Engineer: The target is an archaeal pentapeptide repeat-containing protein: MGSDDEPKPLDWSFQGRSGADLHKAIHPNSNFKRCILEEADLTEANFEGSDFSRAAMRGANLMKSNFDNCDFRGADLRKAKMNMADFRNCKLTGADLRGIRGRYAIWQGADWWNAKVDEDLAKVLQKKWRRPESDAPSQD

The starting nanobody, numbered sequentially, is: EVQLVESGGGLVQAGESLRLSCAASGSISSADFVGWYRQPPGKQREGVAAILSDGSTLYAESVKGRFAISKANAKNTVYLQMNSLRPEDTAVYYCKVEIDDDDYWGQGTQVTVSS

Co-folded model of the target and the binder:
């Protein structure tokens, strides 16, 4: 730990990795498409630029992690923990975010309005991370 | 709207074979993904086998060499041939088809492998 190791991208597409321990992992630009990561620990990690589209991540712990510019389209994130996670510029169309805990998460540039969200969460997101008018409802 | 119905599950002895079918109510020739998932007792759902739009196949490591996925576009049906079954293959097996941005799932069929 302590050298400037730049990690190789992972390819875990379609893999079953429920409960995986990715705490403090550094795997930017990785392929997790359709990966099953239910209840996995992705805390304090960096996955910037990675593809999580259609991943099954129910109950996963994403706290304090960097997901900048990730693709979560169609992902099942129900009941995930996202406190202090960075979701800037994420694609969220069709993602299921019901039941998440996301205090202090960052959503700038993410299209949360195209995801399934609880009413209370939607109100918070509309106040703090307002849908831009230039993205008025076209079907994504 | 595509409906998927799995069939072919049942109780078999270890070492035997079983073939699952998944009949779709509409065309699957343009599907981006057709595949099988399973949920073992008390465990979370996991992927088993898939065919991508380019014809390539994906398999879980635990089933490589024993299971074979195929599809018959003319019949709108996806198959899973399961050979050399083991007790750990016991699960409810689910068919999934992805067409554009839509995901379709079947209701599942039970496979039980006894020793």

All structures and binding outcomes here are computed predictions, not measurements.

The first mutant changes L to K at position 58 and D to E at 103. The binder's L58 rests against target F14, and its D103 forms a salt bridge with target R54. What would you expect?

Analyst: Expect roughly unchanged binding, so the starting design remains our template. K58 still touches F14 and adds a salt bridge to target D11, while E103 keeps the bridge to R54. Changes elsewhere may offset the gain: binder K96 comes near the similarly charged target R34, and binder D100 loses a backbone hydrogen bond with R54.

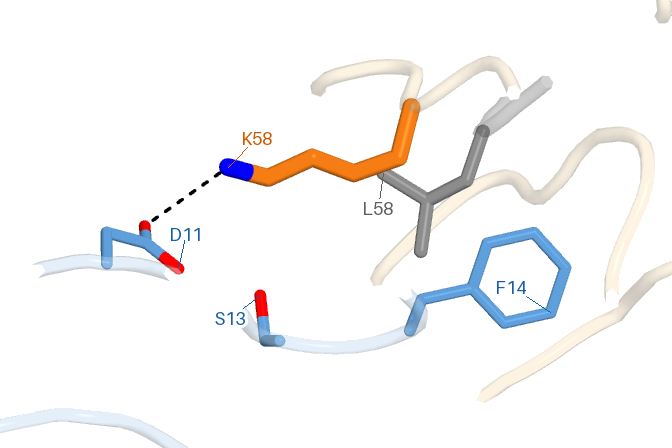
L to K at position 58, with the old side chain gray, the new one orange, and target D11, S13 and F14 blue. Dashes in these pictures mark polar contacts in a single prediction; the description keeps to bonds found in a majority of the models.

Engineer: Now pair L to K at 58 with F to V at 33, in CDR1, where the ring lies against target F14 and R34. Does the binder attach better?

Analyst: No, it is predicted to attach less well. No reliable bound arrangement emerges, so there are no new contacts to read. K58 is tolerated in the first mutant, which points suspicion at the valine.

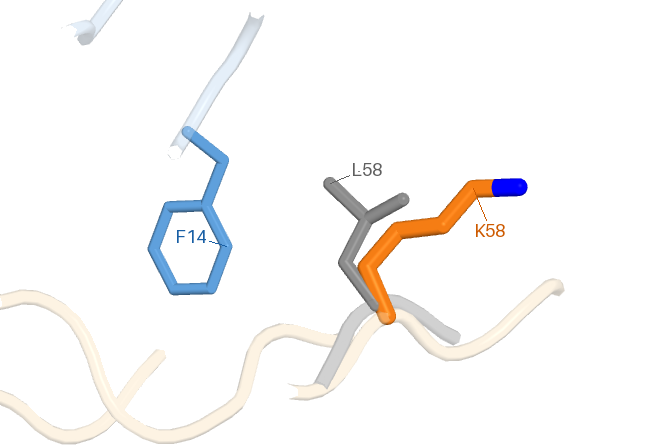
L to K at position 58, overlaid on the template's pose beside target F14.

Engineer: Is binding lost with F to V at position 33 alone, replacing that same ring?

Analyst: Yes, predicted binding declines, and the binder's placement is again uncertain. This edit is enough to do harm, probably because this template relies on contact with target F14 that the shorter valine cannot supply.

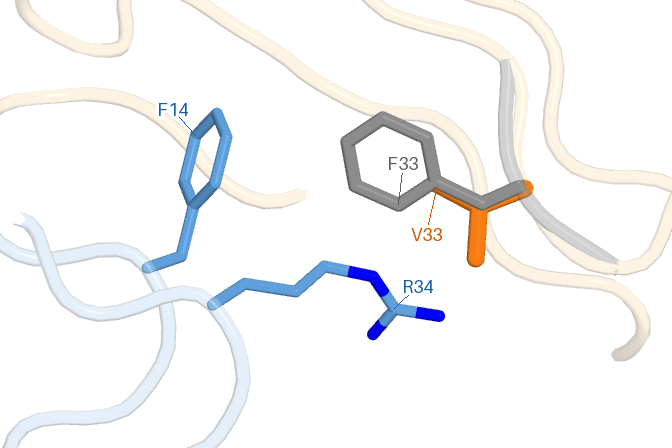
F to V at position 33, overlaid on the template's pose beside target F14 and R34.

Engineer: Take D to E at position 103 alone, the CDR3 residue paired with target R54. Is binding up, down or flat?

Analyst: Flat, by prediction. Glutamate keeps the charge and the salt bridge, so its extra length seems to buy nothing here. Binder K96 again approaches target R34. The template stays.

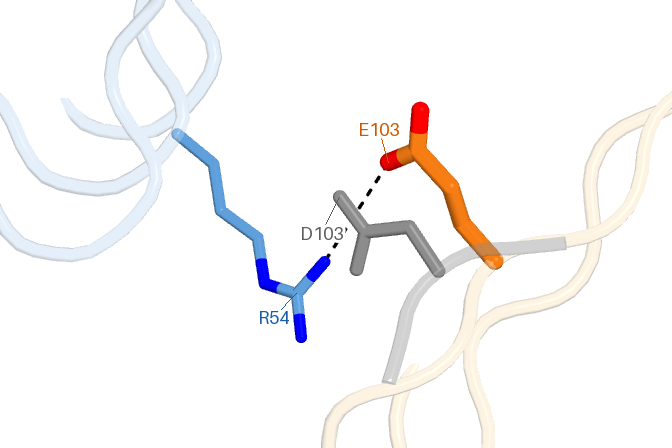
D to E at position 103, with target R54.

Engineer: Before I order F to D at position 33, giving up the ring against target F14 and R34, does it hurt binding?

Analyst: Yes, modelled binding suffers, with no dependable pose. An acid might in principle pair with R34, but short, charged aspartate is probably a poor replacement for the ring's broad nonpolar surface.

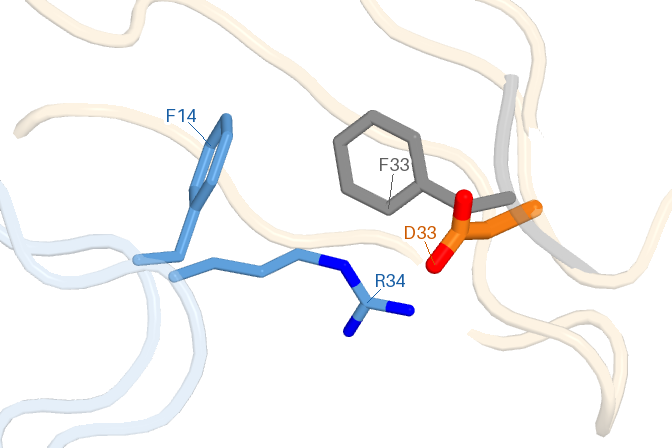
F to D at position 33, overlaid on the template's pose beside target F14 and R34.

Engineer: Explain what A to R at position 50 does together with D to E at 103. The alanine, in CDR2, touches target F14, and the aspartate pairs with target R54.

Analyst: The pair impairs predicted binding and leaves the complex unresolved. Since E103 alone is neutral, arginine is the likely cause. It may be too bulky beside F14, and it would bring positive charge near target R34.

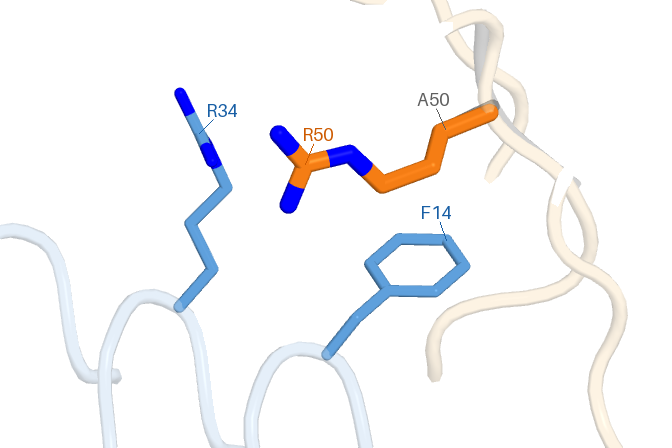
A to R at position 50, overlaid on the template's pose beside target F14 and R34.

Engineer: This mutant combines L to M at position 52, L to K at 58, K to L at 96 and D to E at 103. On the target, the old residues respectively graze R34, touch F14, sit near the like charge of R54 and pair with R54. What would you expect?

Analyst: Expect stronger binding, probably. This becomes the template, with all four edits. The pose shifts: M52 brushes target S13 and F14, K58 pairs with target D11 while touching F14, and L96 grazes target R34. E103 bridges both R34 and R54 and lies against the latter. Binder E98 gains a salt bridge to target K33, and binder D101 replaces D100 in the backbone hydrogen bond with R54.

The edits at 58 and 103 are neutral as a pair, so the gain appears to need M52, L96 or both. Removing a lysine beside two target arginines plausibly relieves repulsion, but that edit is not isolated.

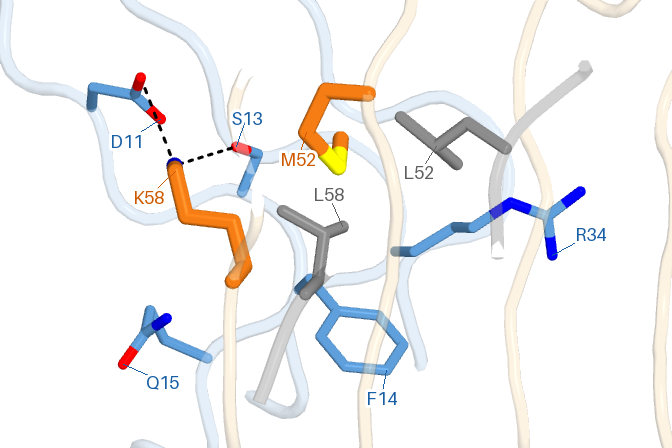
L to K at position 58 and L to M at 52, with target D11, S13, F14, Q15 and R34.

Engineer: On this template, change E to Q at position 103, the acid bridging target R34 and R54. Does the binder attach better?

Analyst: No, it is predicted to attach far less well, with no trustworthy placement. Glutamine is nearly the same size but uncharged, which suggests that the negative charge is what holds those arginines.

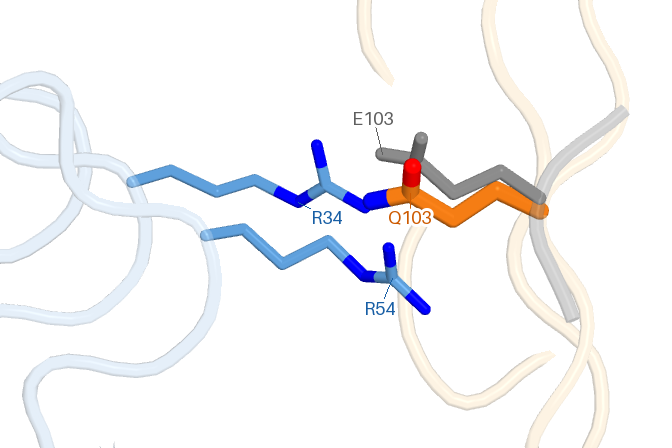
E to Q at position 103, overlaid on the template's pose beside target R34 and R54.

Engineer: Is binding lost with F to L at position 33 and Y to F at 59? The first contacts target F14 and R34, and the second only skims target Q15.

Analyst: Yes, computed binding declines sharply, and no clear pose remains. Leucine may fit this template less well than the ring does, or the tyrosine's hydroxyl may matter. The two effects cannot be separated.

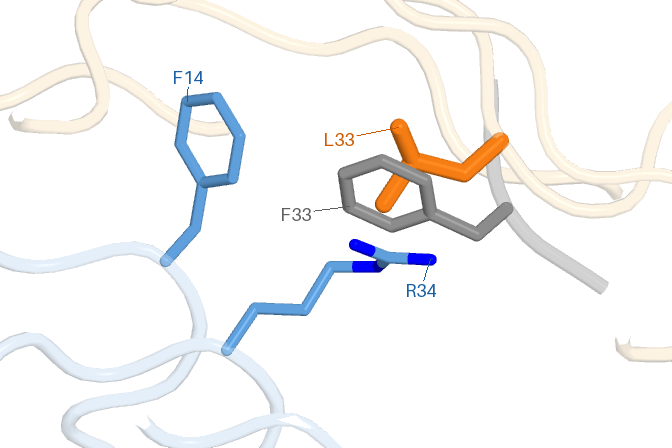
F to L at position 33, with target F14 and R34.

Engineer: Up, down or flat for A to L at position 50, where the methyl group meets target F14?

Analyst: Far down in the prediction, without a settled complex. Leucine is nonpolar yet does harm, as arginine seems to, so size is the likely problem. Alanine probably leaves the room that F14 needs.

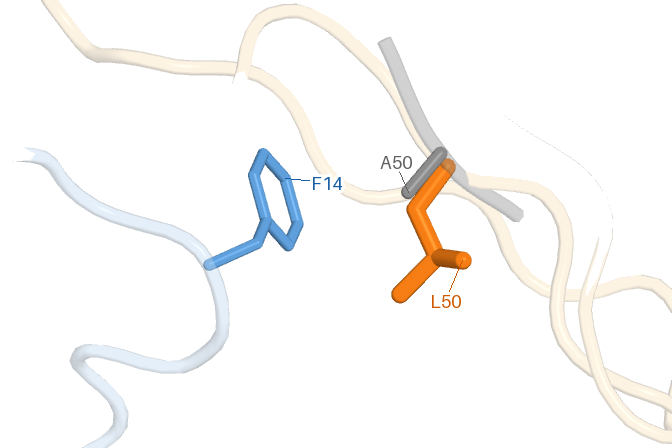
A to L at position 50, with target F14.

Engineer: Consider E to D at position 98, D to E at 100, D to P at 102 and E to D at 103. Binder E98 pairs with target K33 and R34, and E103 with target R34 and R54. Binder D100 has no steady partner, and D102 grazes R54. Does this set hurt?

Analyst: Yes, predicted binding suffers badly, and the contacts cannot be assigned. The shorter acids at 98 and 103 may fall short of their partners, while proline may distort CDR3. No single edit can be blamed.

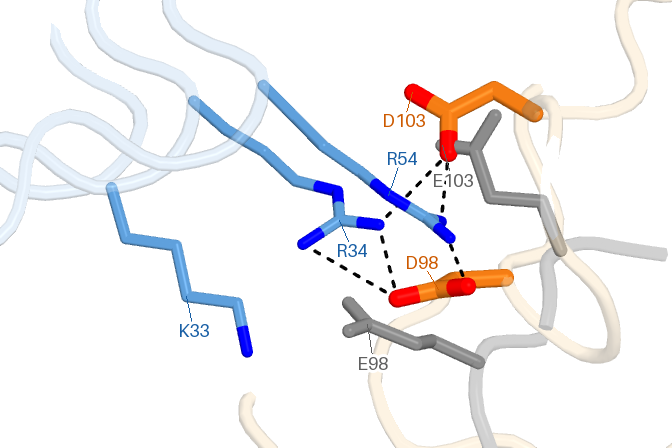
E to D at positions 98 and 103, with target K33, R34 and R54.

Engineer: Explain what happens with F to Q at position 33, K to N at 58, L to E at 96 and E to Q at 103. In that order, the old residues meet target F14 and R34, D11 and F14, R34 lightly, and R34 and R54.

Analyst: They greatly impair modelled binding, leaving no credible pose. Q103 is already very damaging alone and could account for this. The others may cost packing and the bridge to D11, but their share is unknown.

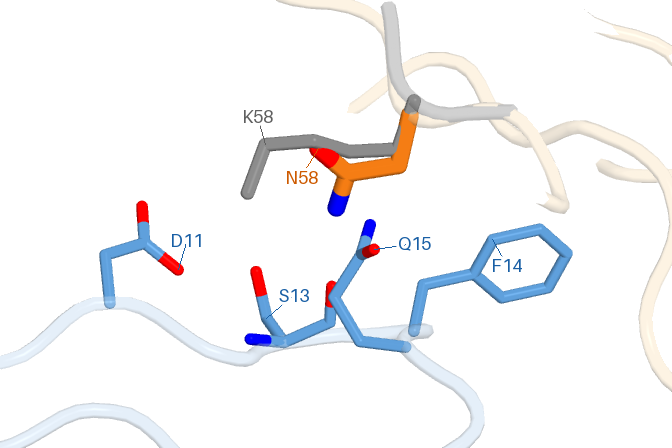
K to N at position 58, overlaid on the template's pose beside target D11, S13, F14 and Q15.

Engineer: What would you expect from D to I at position 101? The aspartate has a backbone hydrogen bond with target R54 and a salt bridge with target R73.

Analyst: Expect stronger binding, and I101 joins the template. The backbone bond survives, and isoleucine lies against R73 in place of the salt bridge. Arginine has a nonpolar stem, and covering it may be worth more than a charge pair that competes with water.

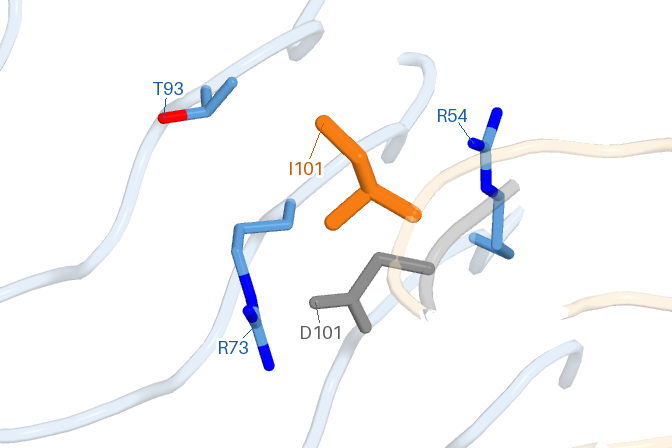
D to I at position 101, with target R54, R73 and T93.

Engineer: Does the binder attach better with L to F at position 96 and E to M at 98? The leucine lightly touches target R34, and the glutamate bridges target K33 and R34.

Analyst: No, predicted attachment is far weaker, with no firm placement. Methionine cannot form those salt bridges, and phenylalanine may crowd R34. Either or both could be responsible.

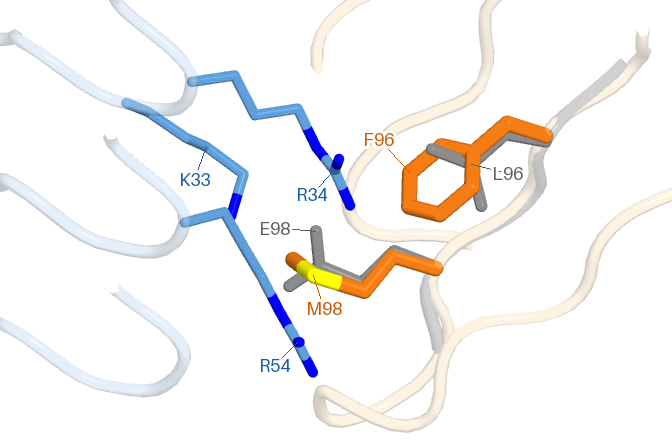
E to M at position 98 and L to F at 96, overlaid on the template's pose beside target K33, R34 and R54.

Engineer: Is binding lost with F to V at position 33 and D to K at 102? The ring now touches target F14, K33 and R34, while the aspartate has no steady contact.

Analyst: No, predicted binding improves, and both edits enter the template. V33 keeps contact with K33 and R34 but leaves F14, and K102 finds no steady partner. Binder L96 now settles against R34, and binder D100 pairs with target R73. Less favorably, binder D54 nears the like charge of target D11, and binder K58 loses a hydrogen bond to target S13.

Valine harms the starting design, so context matters. The remodelled CDR3 contacts may make the ring dispensable, or K102 may reposition the loop. The contacts do not settle which edit helps.

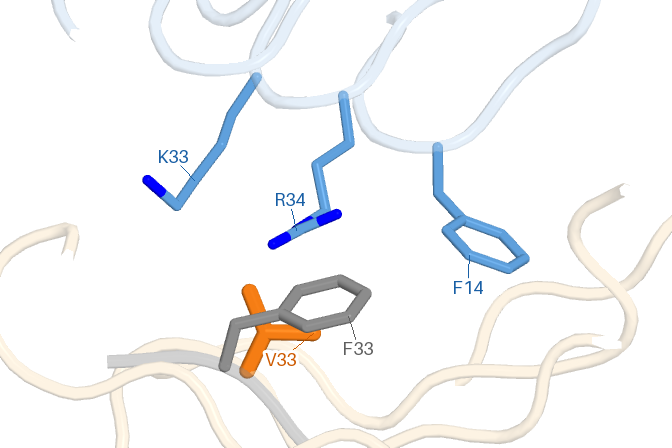
F to V at position 33, with target F14, K33 and R34.

Engineer: Which design is best overall?

Analyst: This latest template, predicted to bind far better than the start. It carries V33, M52, K58, L96, I101, K102 and E103: EVQLVESGGGLVQAGESLRLSCAASGSISSADVVGWYRQPPGKQREGVAAIMSDGSTKYAESVKGRFAISKANAKNTVYLQMNSLRPEDTAVYYCLVEIDIKEYWGQGTQVTVSS

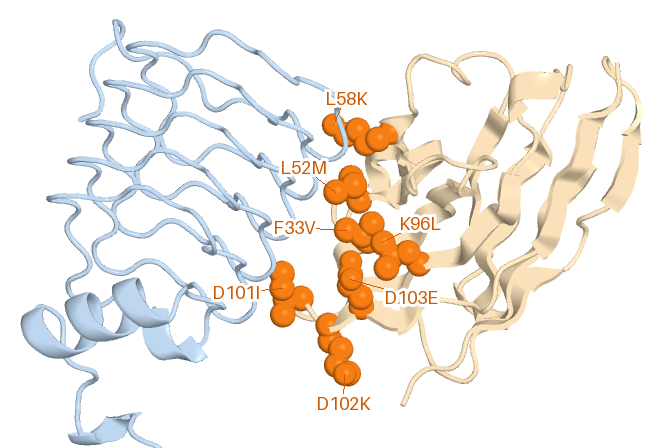
The whole final complex, with the target pale blue, the binder pale orange and side chains that differ from the start as orange spheres.

Engineer: What does this target want from a binder?

Analyst: The predictions favor acids facing its basic loops: binder E98 against target K33 and R34, E103 against R34 and R54, and D100 against R73. Nonpolar side chains complement them, with binder L96 on target R34 and I101 on target S53 and R73.

Around target F14, they favor the binder's aromatic Y37, which also hydrogen bonds to target R34, and a small A50. Binder K58 fits there too, reaching target D11, though its own benefit is unproven. Position 33 suits a nonpolar residue whose size depends on context: phenylalanine at first, valine in the final combination.

Avoid bulk at 50 and loss of charge at 103. On weaker evidence from combined edits, also avoid shortening the glutamates at 98 and 103, removing the acid at 98, or keeping a positive charge at 96.